Designing a minibinder against E. coli GstB

The target was the N-terminal domain of GstB, a glutathione S-transferase from Escherichia coli. The site spanned strands, loops and neighboring helices, with a hydrophobic patch bordered by charged side chains.

The target sequence was: MITLWGRNNSTNVKKVLLTLEELELPYEQILAGREFGINHDADFLAMNPNGLVPLLRDDESDLILWESNAIVRYLAAQYGQKR

The 67-residue starting binder was: SREKRRRALLFLAEYAREEGDPNVLFVVAHMVSQLHPGFSYEEFKAKIEADESSANAQANELIALLQ

In silico complex, binder last:
């Protein structure tokens, strides 16, 4: 299960959303940041100490990642190559 | 699984070293600090912020821990 925290109007979140859609990956999105809040809660800061979106959790790999470039590169490497 | 996680973190650390992108290294270091109590994310981050030319050496340390 992939979970993405972020608001739709963030450029960095849009990069991750586009990647998830291009890879046809199922995911759940939790709205976070700005008016949606959450990103300064203790639970969020434990996952990303910077309190920024996007934040992604992938249960298949037991990973929690921030930084849109890290997330996009991870998704492409993990799900974009077939053997 | 632990193996799938380790390989993904290793991939990201190697990618970050190749691209010279310390922001990706910080993501890997944070995960490693949660898995290895003796590794400090804050100290790793502070070393690179104080001297960005140290990023490759710091990346090599992360890679060694993940192997």
């Amino acid at each position: 299960m992939i979970t993405l925290w972020g608001r739709n109007n963030s450029t960095n979140v849009k990069k991750v959303l586009l990647t998830l859609e291009e890879l046809e990956l199922p995911y759940e999105q939790i709205l976070a940041g700005r008016e949606f809040g959450i990103n300064h809660d203790a639970d969020f800061l434990a996952m990303n100490p910077n309190g920024l979106v996007p934040l992604l959790r992938d249960d298949e790999s037991d990973l929690i990642l921030w930084e849109s470039n890290a997330i996009v590169r991870y998704l492409a490497a993990q799900y974009g190559q077939k053997r | 699984s632990r193996e799938k996680r380790r390989r993904a973190l290793l991939f990201l650390a190697e990618y970050a070293r190749e691209e010279g992108d310390p922001n990706v290294l910080f993501v890997v270091a944070h995960m490693v600090s949660q898995l290895h109590p003796g590794f400090s994310y804050e100290e790793f981050k502070a070393k690179i912020e104080a001297d960005e030319s140290s990023a490759n050496a710091q990346a090599n340390e992360l890679i060694a821990l993940l192997q």

All structures and binding changes here were computed by a model, and none was measured.

The binder's first helix ran from the target's acidic E60 and D62 across to R73 and Y74. Its second helix lay along target residues L63 to E67, and its third reached P49 and W66. Each candidate made two swaps in the current lead, meaning the best binder so far, and they were kept only if the prediction improved.

The first candidate was A8R+L12F. Binder A8 rested against target Y74, and L12 sat among the target's L65, A70 and Y74. Predicted binding was sharply reduced. The model could no longer place the binder reliably, suggesting that one or both larger side chains did not fit.

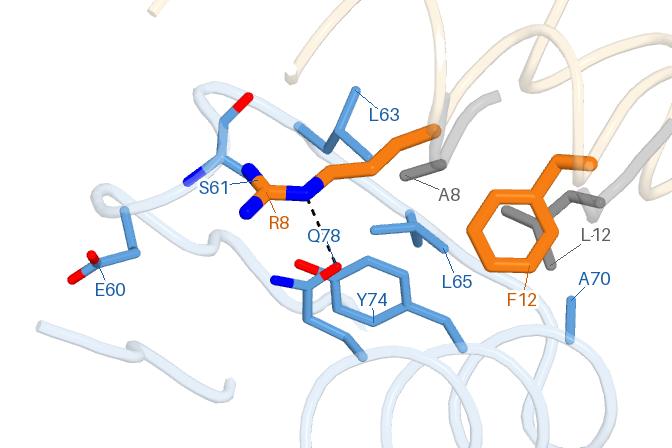
L12F and A8R near target L65, A70 and Y74, with old side chains gray, new ones orange and target residues blue. The close-ups each come from a single predicted structure, whose polar contacts are dashed; the text follows the consensus of the predictions, so the two can differ.

In D21K+V24M, binder D21 had only grazed target N69, while V24 touched target A70. Predicted binding was essentially unchanged. The lysine found no lasting partner, and the methionine reached both N69 and A70, so a flexible side chain seemed tolerable at position 24.

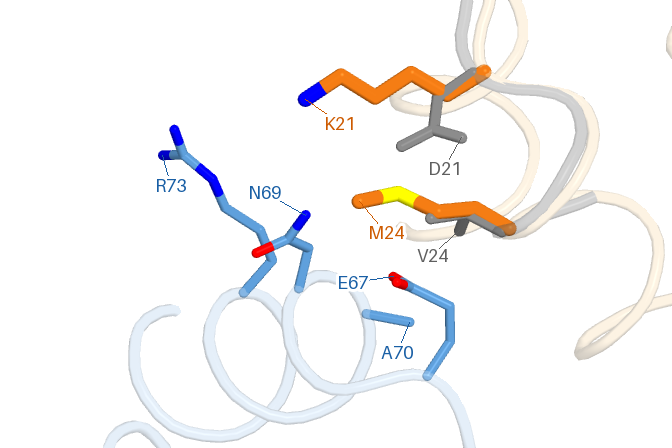
V24M and D21K beside target E67, N69, A70 and R73.

Next came V24Y+M31L, replacing the valine on target A70 and a methionine lying against target L63 and I64. Predicted affinity fell steeply, and no dependable bound arrangement emerged. Either a bulky ring or a branched leucine might have kept the second helix from settling.

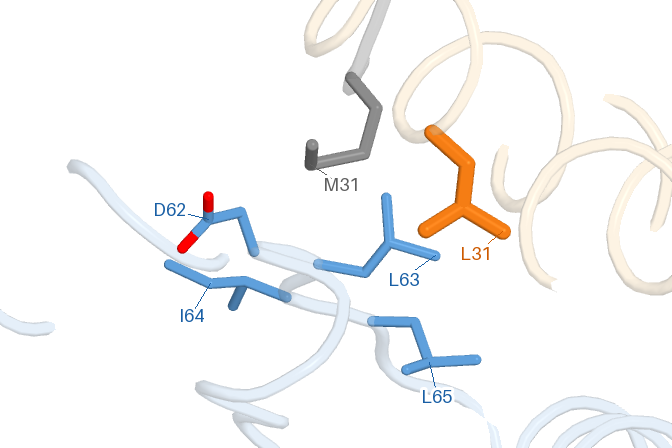
M31L beside the target stretch from D62 to L65.

N23M+K45L changed an asparagine touching target E67 and a lysine that brushed target N50. The modelled interface deteriorated. Methionine still met E67, while leucine had no regular partner. Elsewhere, binder Y15 gained a hydrogen bond to target R73, but binder L12 lost target A70. A nonpolar group may have been a poorer neighbor for the glutamate.

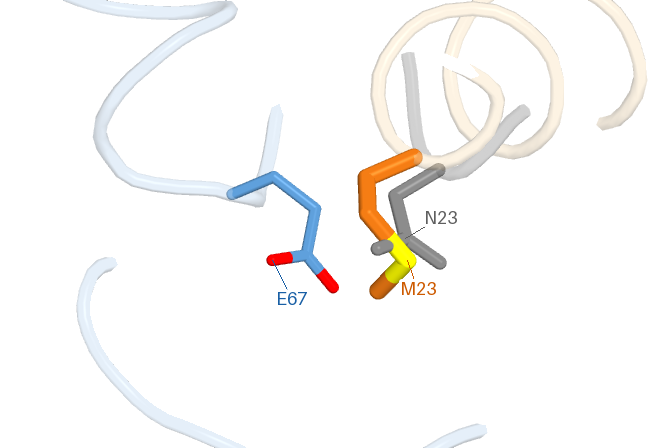
N23M next to target E67.

Y15W+F26V altered two binder rings, one against target R73 and one at the fringe of target W66. Predicted binding was reduced. Tryptophan reached target N69 as well as R73, and valine stayed marginal. Binder K45 gained a hydrogen bond to target N50, while binder Q34 lost its bond to the backbone of target A46, perhaps reflecting an unfavorable shift of the helices.

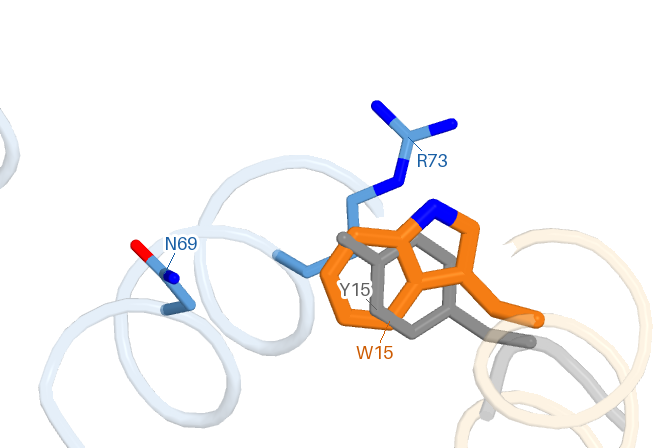
Y15W with target N69 and R73.

In V27S+L35H, the valine had lain across target L65, W66 and E67, and the leucine had no consistent contact. Predicted affinity rose, and this became the current lead. Serine stayed against W66 and hydrogen-bonded to its backbone, while histidine remained unengaged. Binder R5 added hydrogen bonds to the backbone of target S61 and D62, and binder L12 reached target R73. A small hydroxyl satisfying a backbone group was a plausible cause, though neither swap was tested alone.

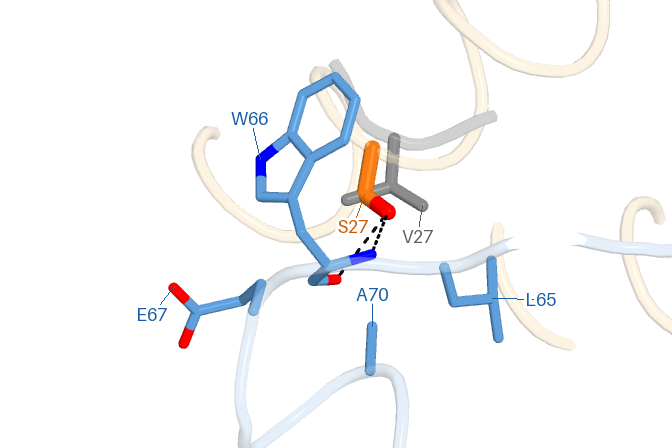
V27S among target L65, W66, E67 and A70.

H30V+Y41N replaced two rings that both met target P49 and W66, with the histidine also touching target M47. The modelled interface deteriorated badly, leaving the binder's position uncertain. Proline and tryptophan offer broad faces to rings, and the smaller replacements probably could not cover them.

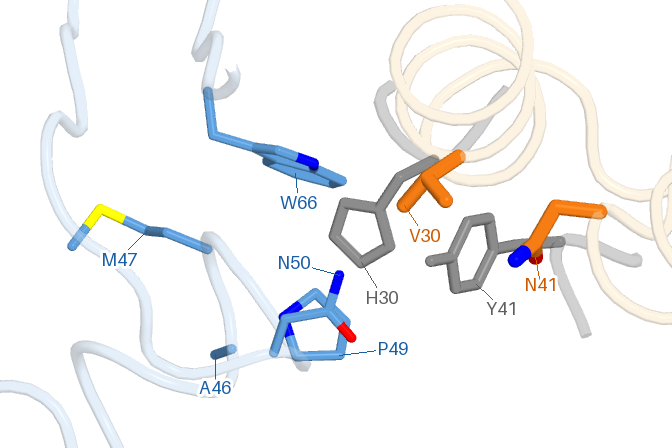
H30V and Y41N near target M47, P49 and W66.

K4M+F11D changed a lysine that formed a salt bridge with target E60 and touched S61, and a phenylalanine lying on target R73 and A77. Predicted affinity held roughly level, so neither was kept. Methionine touched E60 and S61, aspartate paired with R73, and binder R5 lost its backbone bond to S61. The gains and losses may have cancelled.

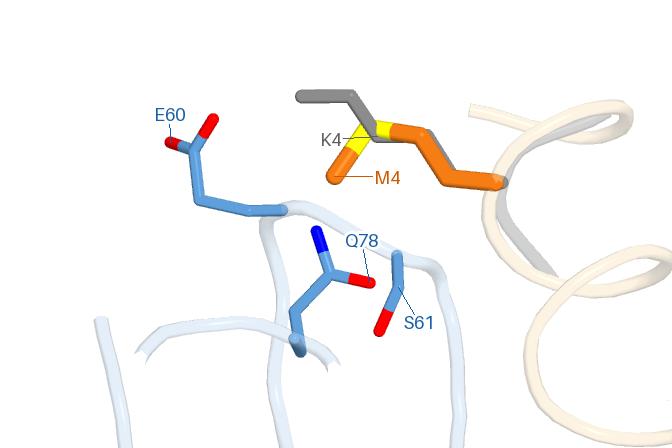
K4M beside target E60, S61 and Q78.

F11D+V32A replaced the same phenylalanine on target R73 and A77, along with a valine that had no regular target partner. Predicted binding was improved, and both swaps joined the current lead. Aspartate again formed a salt bridge with R73, while alanine stayed out of contact. Matching the arginine's charge may have helped, but an indirect contribution from V32A could not be excluded.

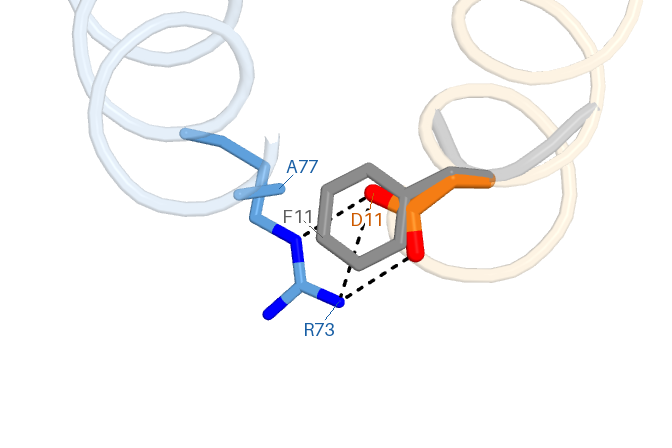
F11D with target R73 and A77.

In K4Q+L9Y, the lysine had engaged target E60 and S61, while the leucine by now only skimmed target L65. Predicted affinity fell a long way. Glutamine kept S61 but lost the E60 salt bridge. Tyrosine met target L63 as binder M31 lost it, suggesting that the ring crowded its neighbor. A new hydrogen bond from binder H30 to target W66 did not compensate.

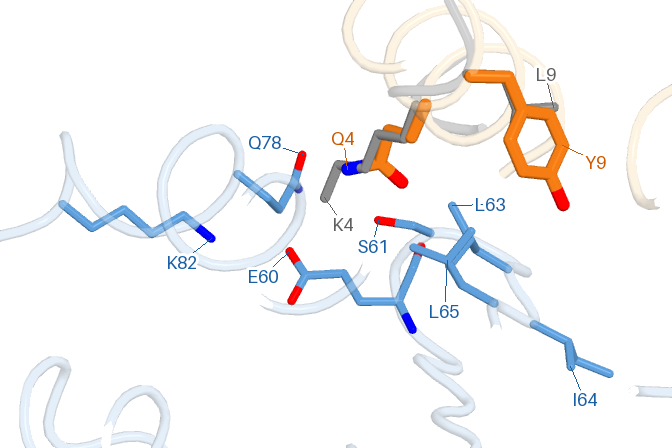
K4Q and L9Y near target E60, S61, L63 and L65.

V24Y+Y41Q exchanged a valine now touching target N69 and A70 and the tyrosine against target P49 and W66. Predicted binding was greatly reduced, with no trustworthy placement of the binder. Crowding at position 24, loss of the ring at 41, or both could have been responsible.

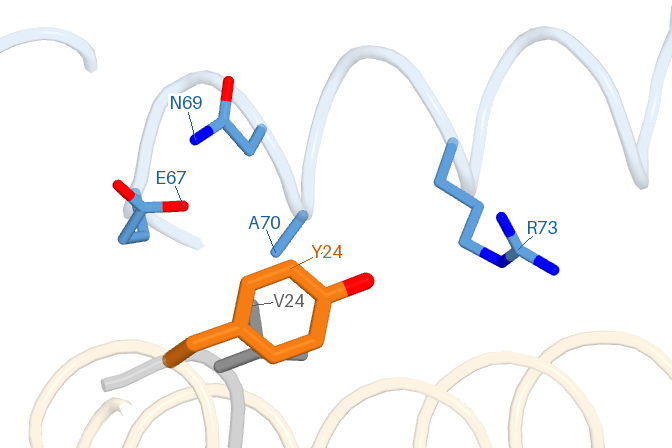
V24Y beside target E67, N69, A70 and R73.

D11G+F26L changed the aspartate paired with target R73 and the phenylalanine at the edge of target W66. Predicted binding stayed about the same. Glycine gave up the salt bridge, while leucine settled against W66. Either that contact offset the loss or the salt bridge was worth little.

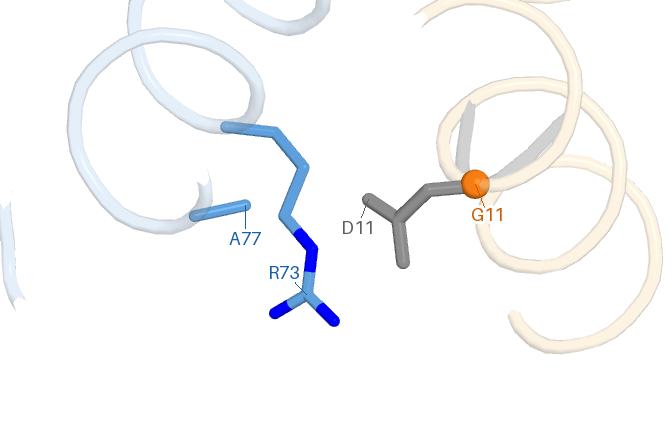
D11G with target R73 and A77.

M31S+N60D involved the methionine on target L63 and I64 and a fourth-helix asparagine with no stable target contact. There was little change in predicted affinity. Serine hydrogen-bonded to the I64 backbone, and aspartate stayed unengaged. Binder A8, L9 and H35 gained contacts while R5 lost some, so the hydrophobic contact seemed replaceable in a roughly even trade.

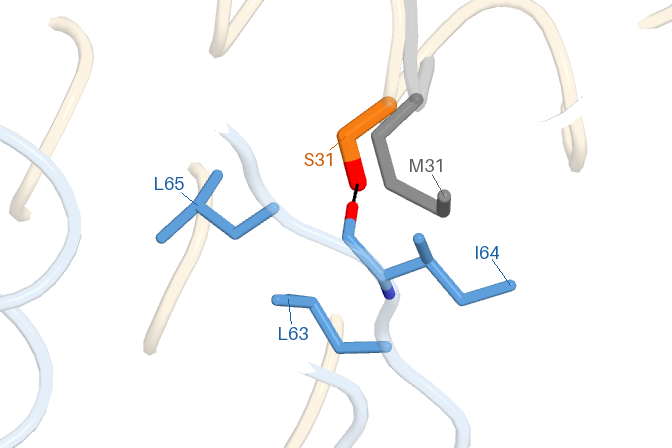
M31S alongside target L63, I64 and L65.

K4E+R5D reversed two binder charges, which had paired with target E60 and D62 respectively. The arginine had also bonded to the target backbone and touched L63. The modelled interface deteriorated severely. Glutamate found target K82, but aspartate merely touched target S61, and binder S1 lost its backbone bond to E60. Repulsion from this acidic stretch was the likely reason.

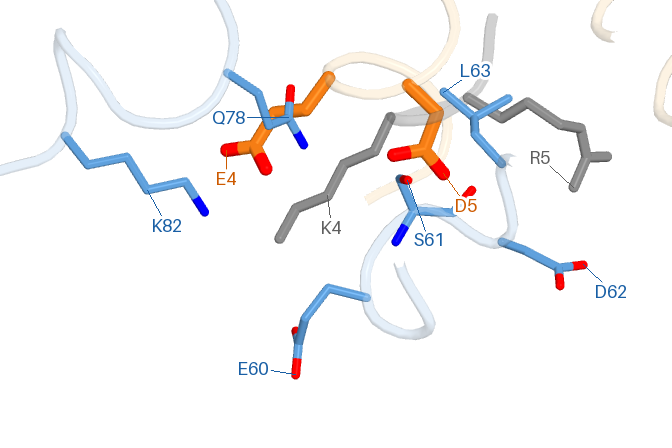
R5D and K4E near target E60, S61, D62 and K82.

In L12I+V24Y, the leucine had nestled among target L65, A70, R73 and Y74, and the valine met target N69 and A70. Predicted affinity fell sharply. Isoleucine retained only L65, while tyrosine kept the valine's partners and binder N23 lost target E67. Branching nearer the backbone may have spoiled the fit at position 12, although every candidate containing V24Y had fared very poorly.

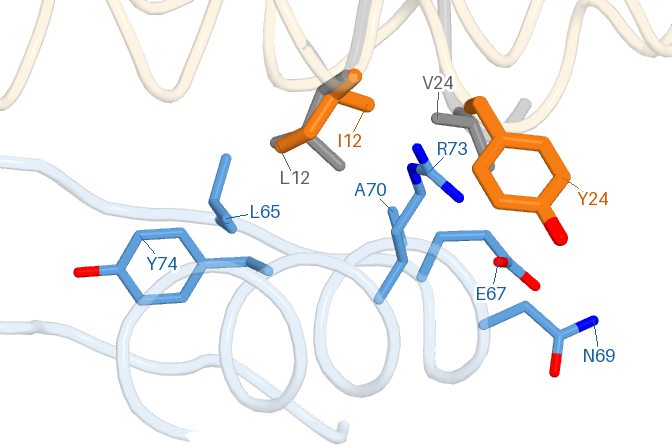
L12I and V24Y among target L65, N69, A70, R73 and Y74.

A8F+D11N replaced the alanine against target Y74 and the aspartate paired with target R73. Predicted binding was much reduced. Phenylalanine touched target L63 and Y74, asparagine lost R73, and the binder's S1 and K4 lost their hold on the target's E60 and S61 loop. Since the R73 salt bridge had been dispensable earlier, the ring may have levered the helix end away.

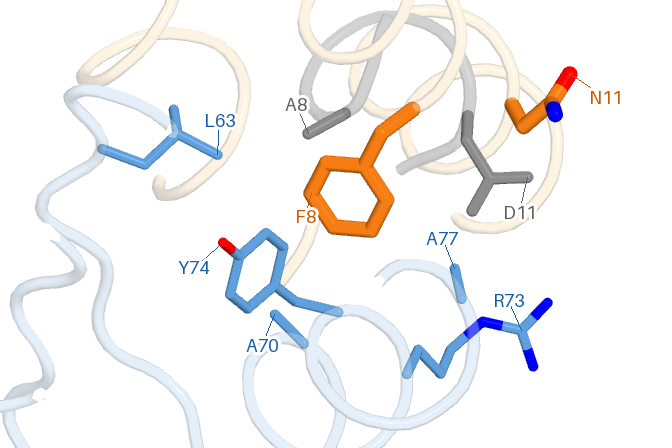
A8F and D11N near target L63, R73 and Y74.

H30N+M31S changed the histidine on target M47, P49 and W66 and the methionine on target L63 and I64. The modelled interface deteriorated. Asparagine kept W66 and bonded to the M47 backbone but lost P49, while serine again bonded to the I64 backbone. Binder L12 also lost target Y74. With M31S tolerated before, the missing histidine ring was the likelier cause.

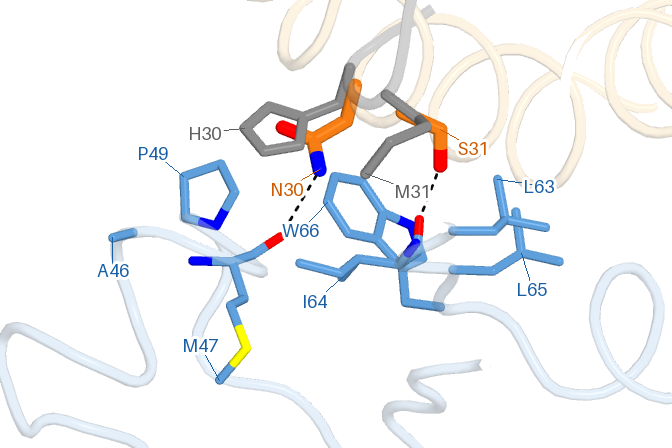
H30N and M31S with target M47, P49, I64 and W66.

R5I+M31L exchanged the arginine engaging target S61, D62 and L63 and the methionine against target L63 and I64. A large fall in predicted affinity followed, and the model found no convincing complex. Isoleucine could not reproduce the arginine's salt bridge, which probably mattered, though leucine at 31 remained a suspect too.

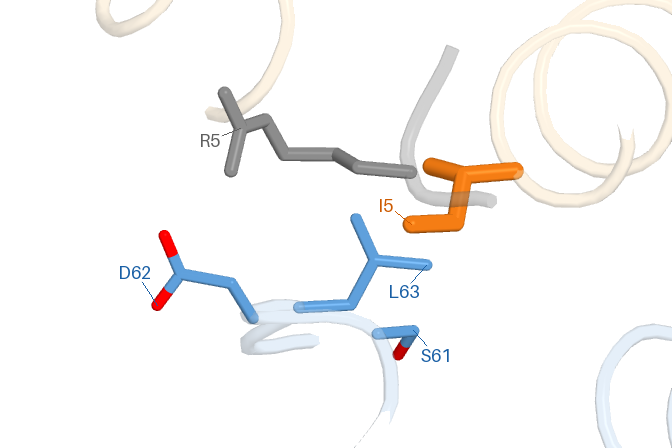
R5I beside target S61, D62 and L63.

K4M+M31A replaced the lysine at target E60 and S61 and the methionine on target L63 and I64. Predicted binding was improved, making this the current lead. Binder M4 spread across target E60, S61, Q78 and Y79, while A31 only brushed the strand. Binder A8 reached Q78, and R5 rearranged its contacts but kept its salt bridge. Because K4M had brought no net gain in its earlier pairing, the smaller residue at 31 may have helped the binder reseat.

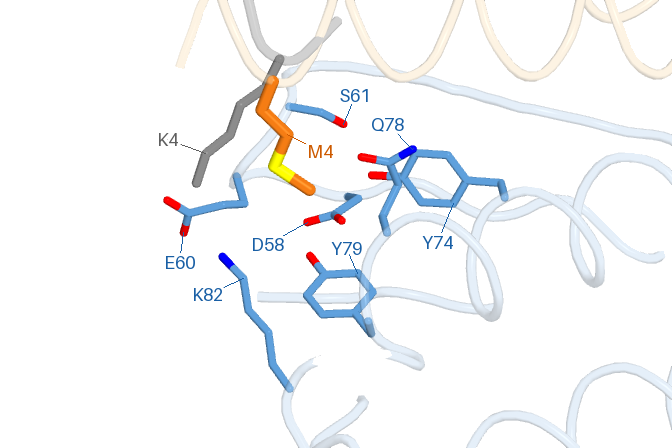
K4M among target E60, S61, Q78 and Y79.

That design was the best overall, carrying K4M+F11D+V27S+M31A+V32A+L35H. Its interface was modelled with confidence, and its predicted binding was greatly improved over the start.

Its sequence was: SREMRRRALLDLAEYAREEGDPNVLFSVAHAASQHHPGFSYEEFKAKIEADESSANAQANELIALLQ

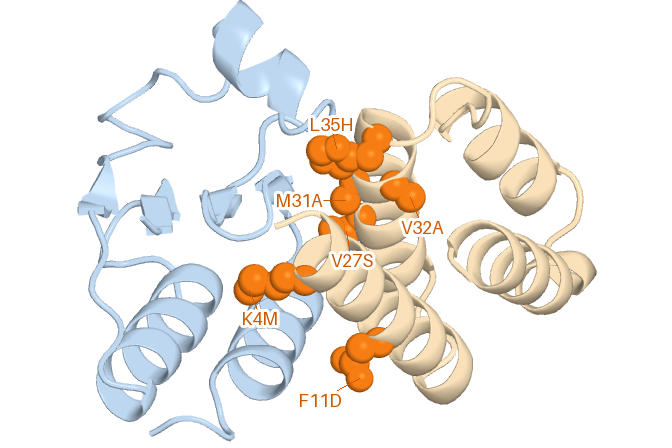
The final complex, with the target pale blue, the binder pale orange and side chains that differ from the start as orange spheres.

So what did this target want? With the caution that swaps always came in pairs, the predictions favored a first helix with arginine at 5 for target D62, a small residue at 8 against target Y74, and leucine at 12 in the hydrophobic patch. Position 4 suited lysine or methionine. Aspartate at 11 complemented target R73 without appearing essential, and tyrosine was preferred at 15.

Further along the binder, the predictions favored asparagine at 23, valine or methionine at 24, serine at 27 to bond with the backbone of target W66, and rings at 30 and 41 for the target's P49 and W66 surface. Position 31 could be small, and histidine at 35 ultimately bonded to the backbone of target D62. They argued against acidic residues at 4 and 5 together, bulk at 8, tyrosine at 9 or 24, leucine at 31, and giving up the leucine at 12 or the rings at 30 and 41.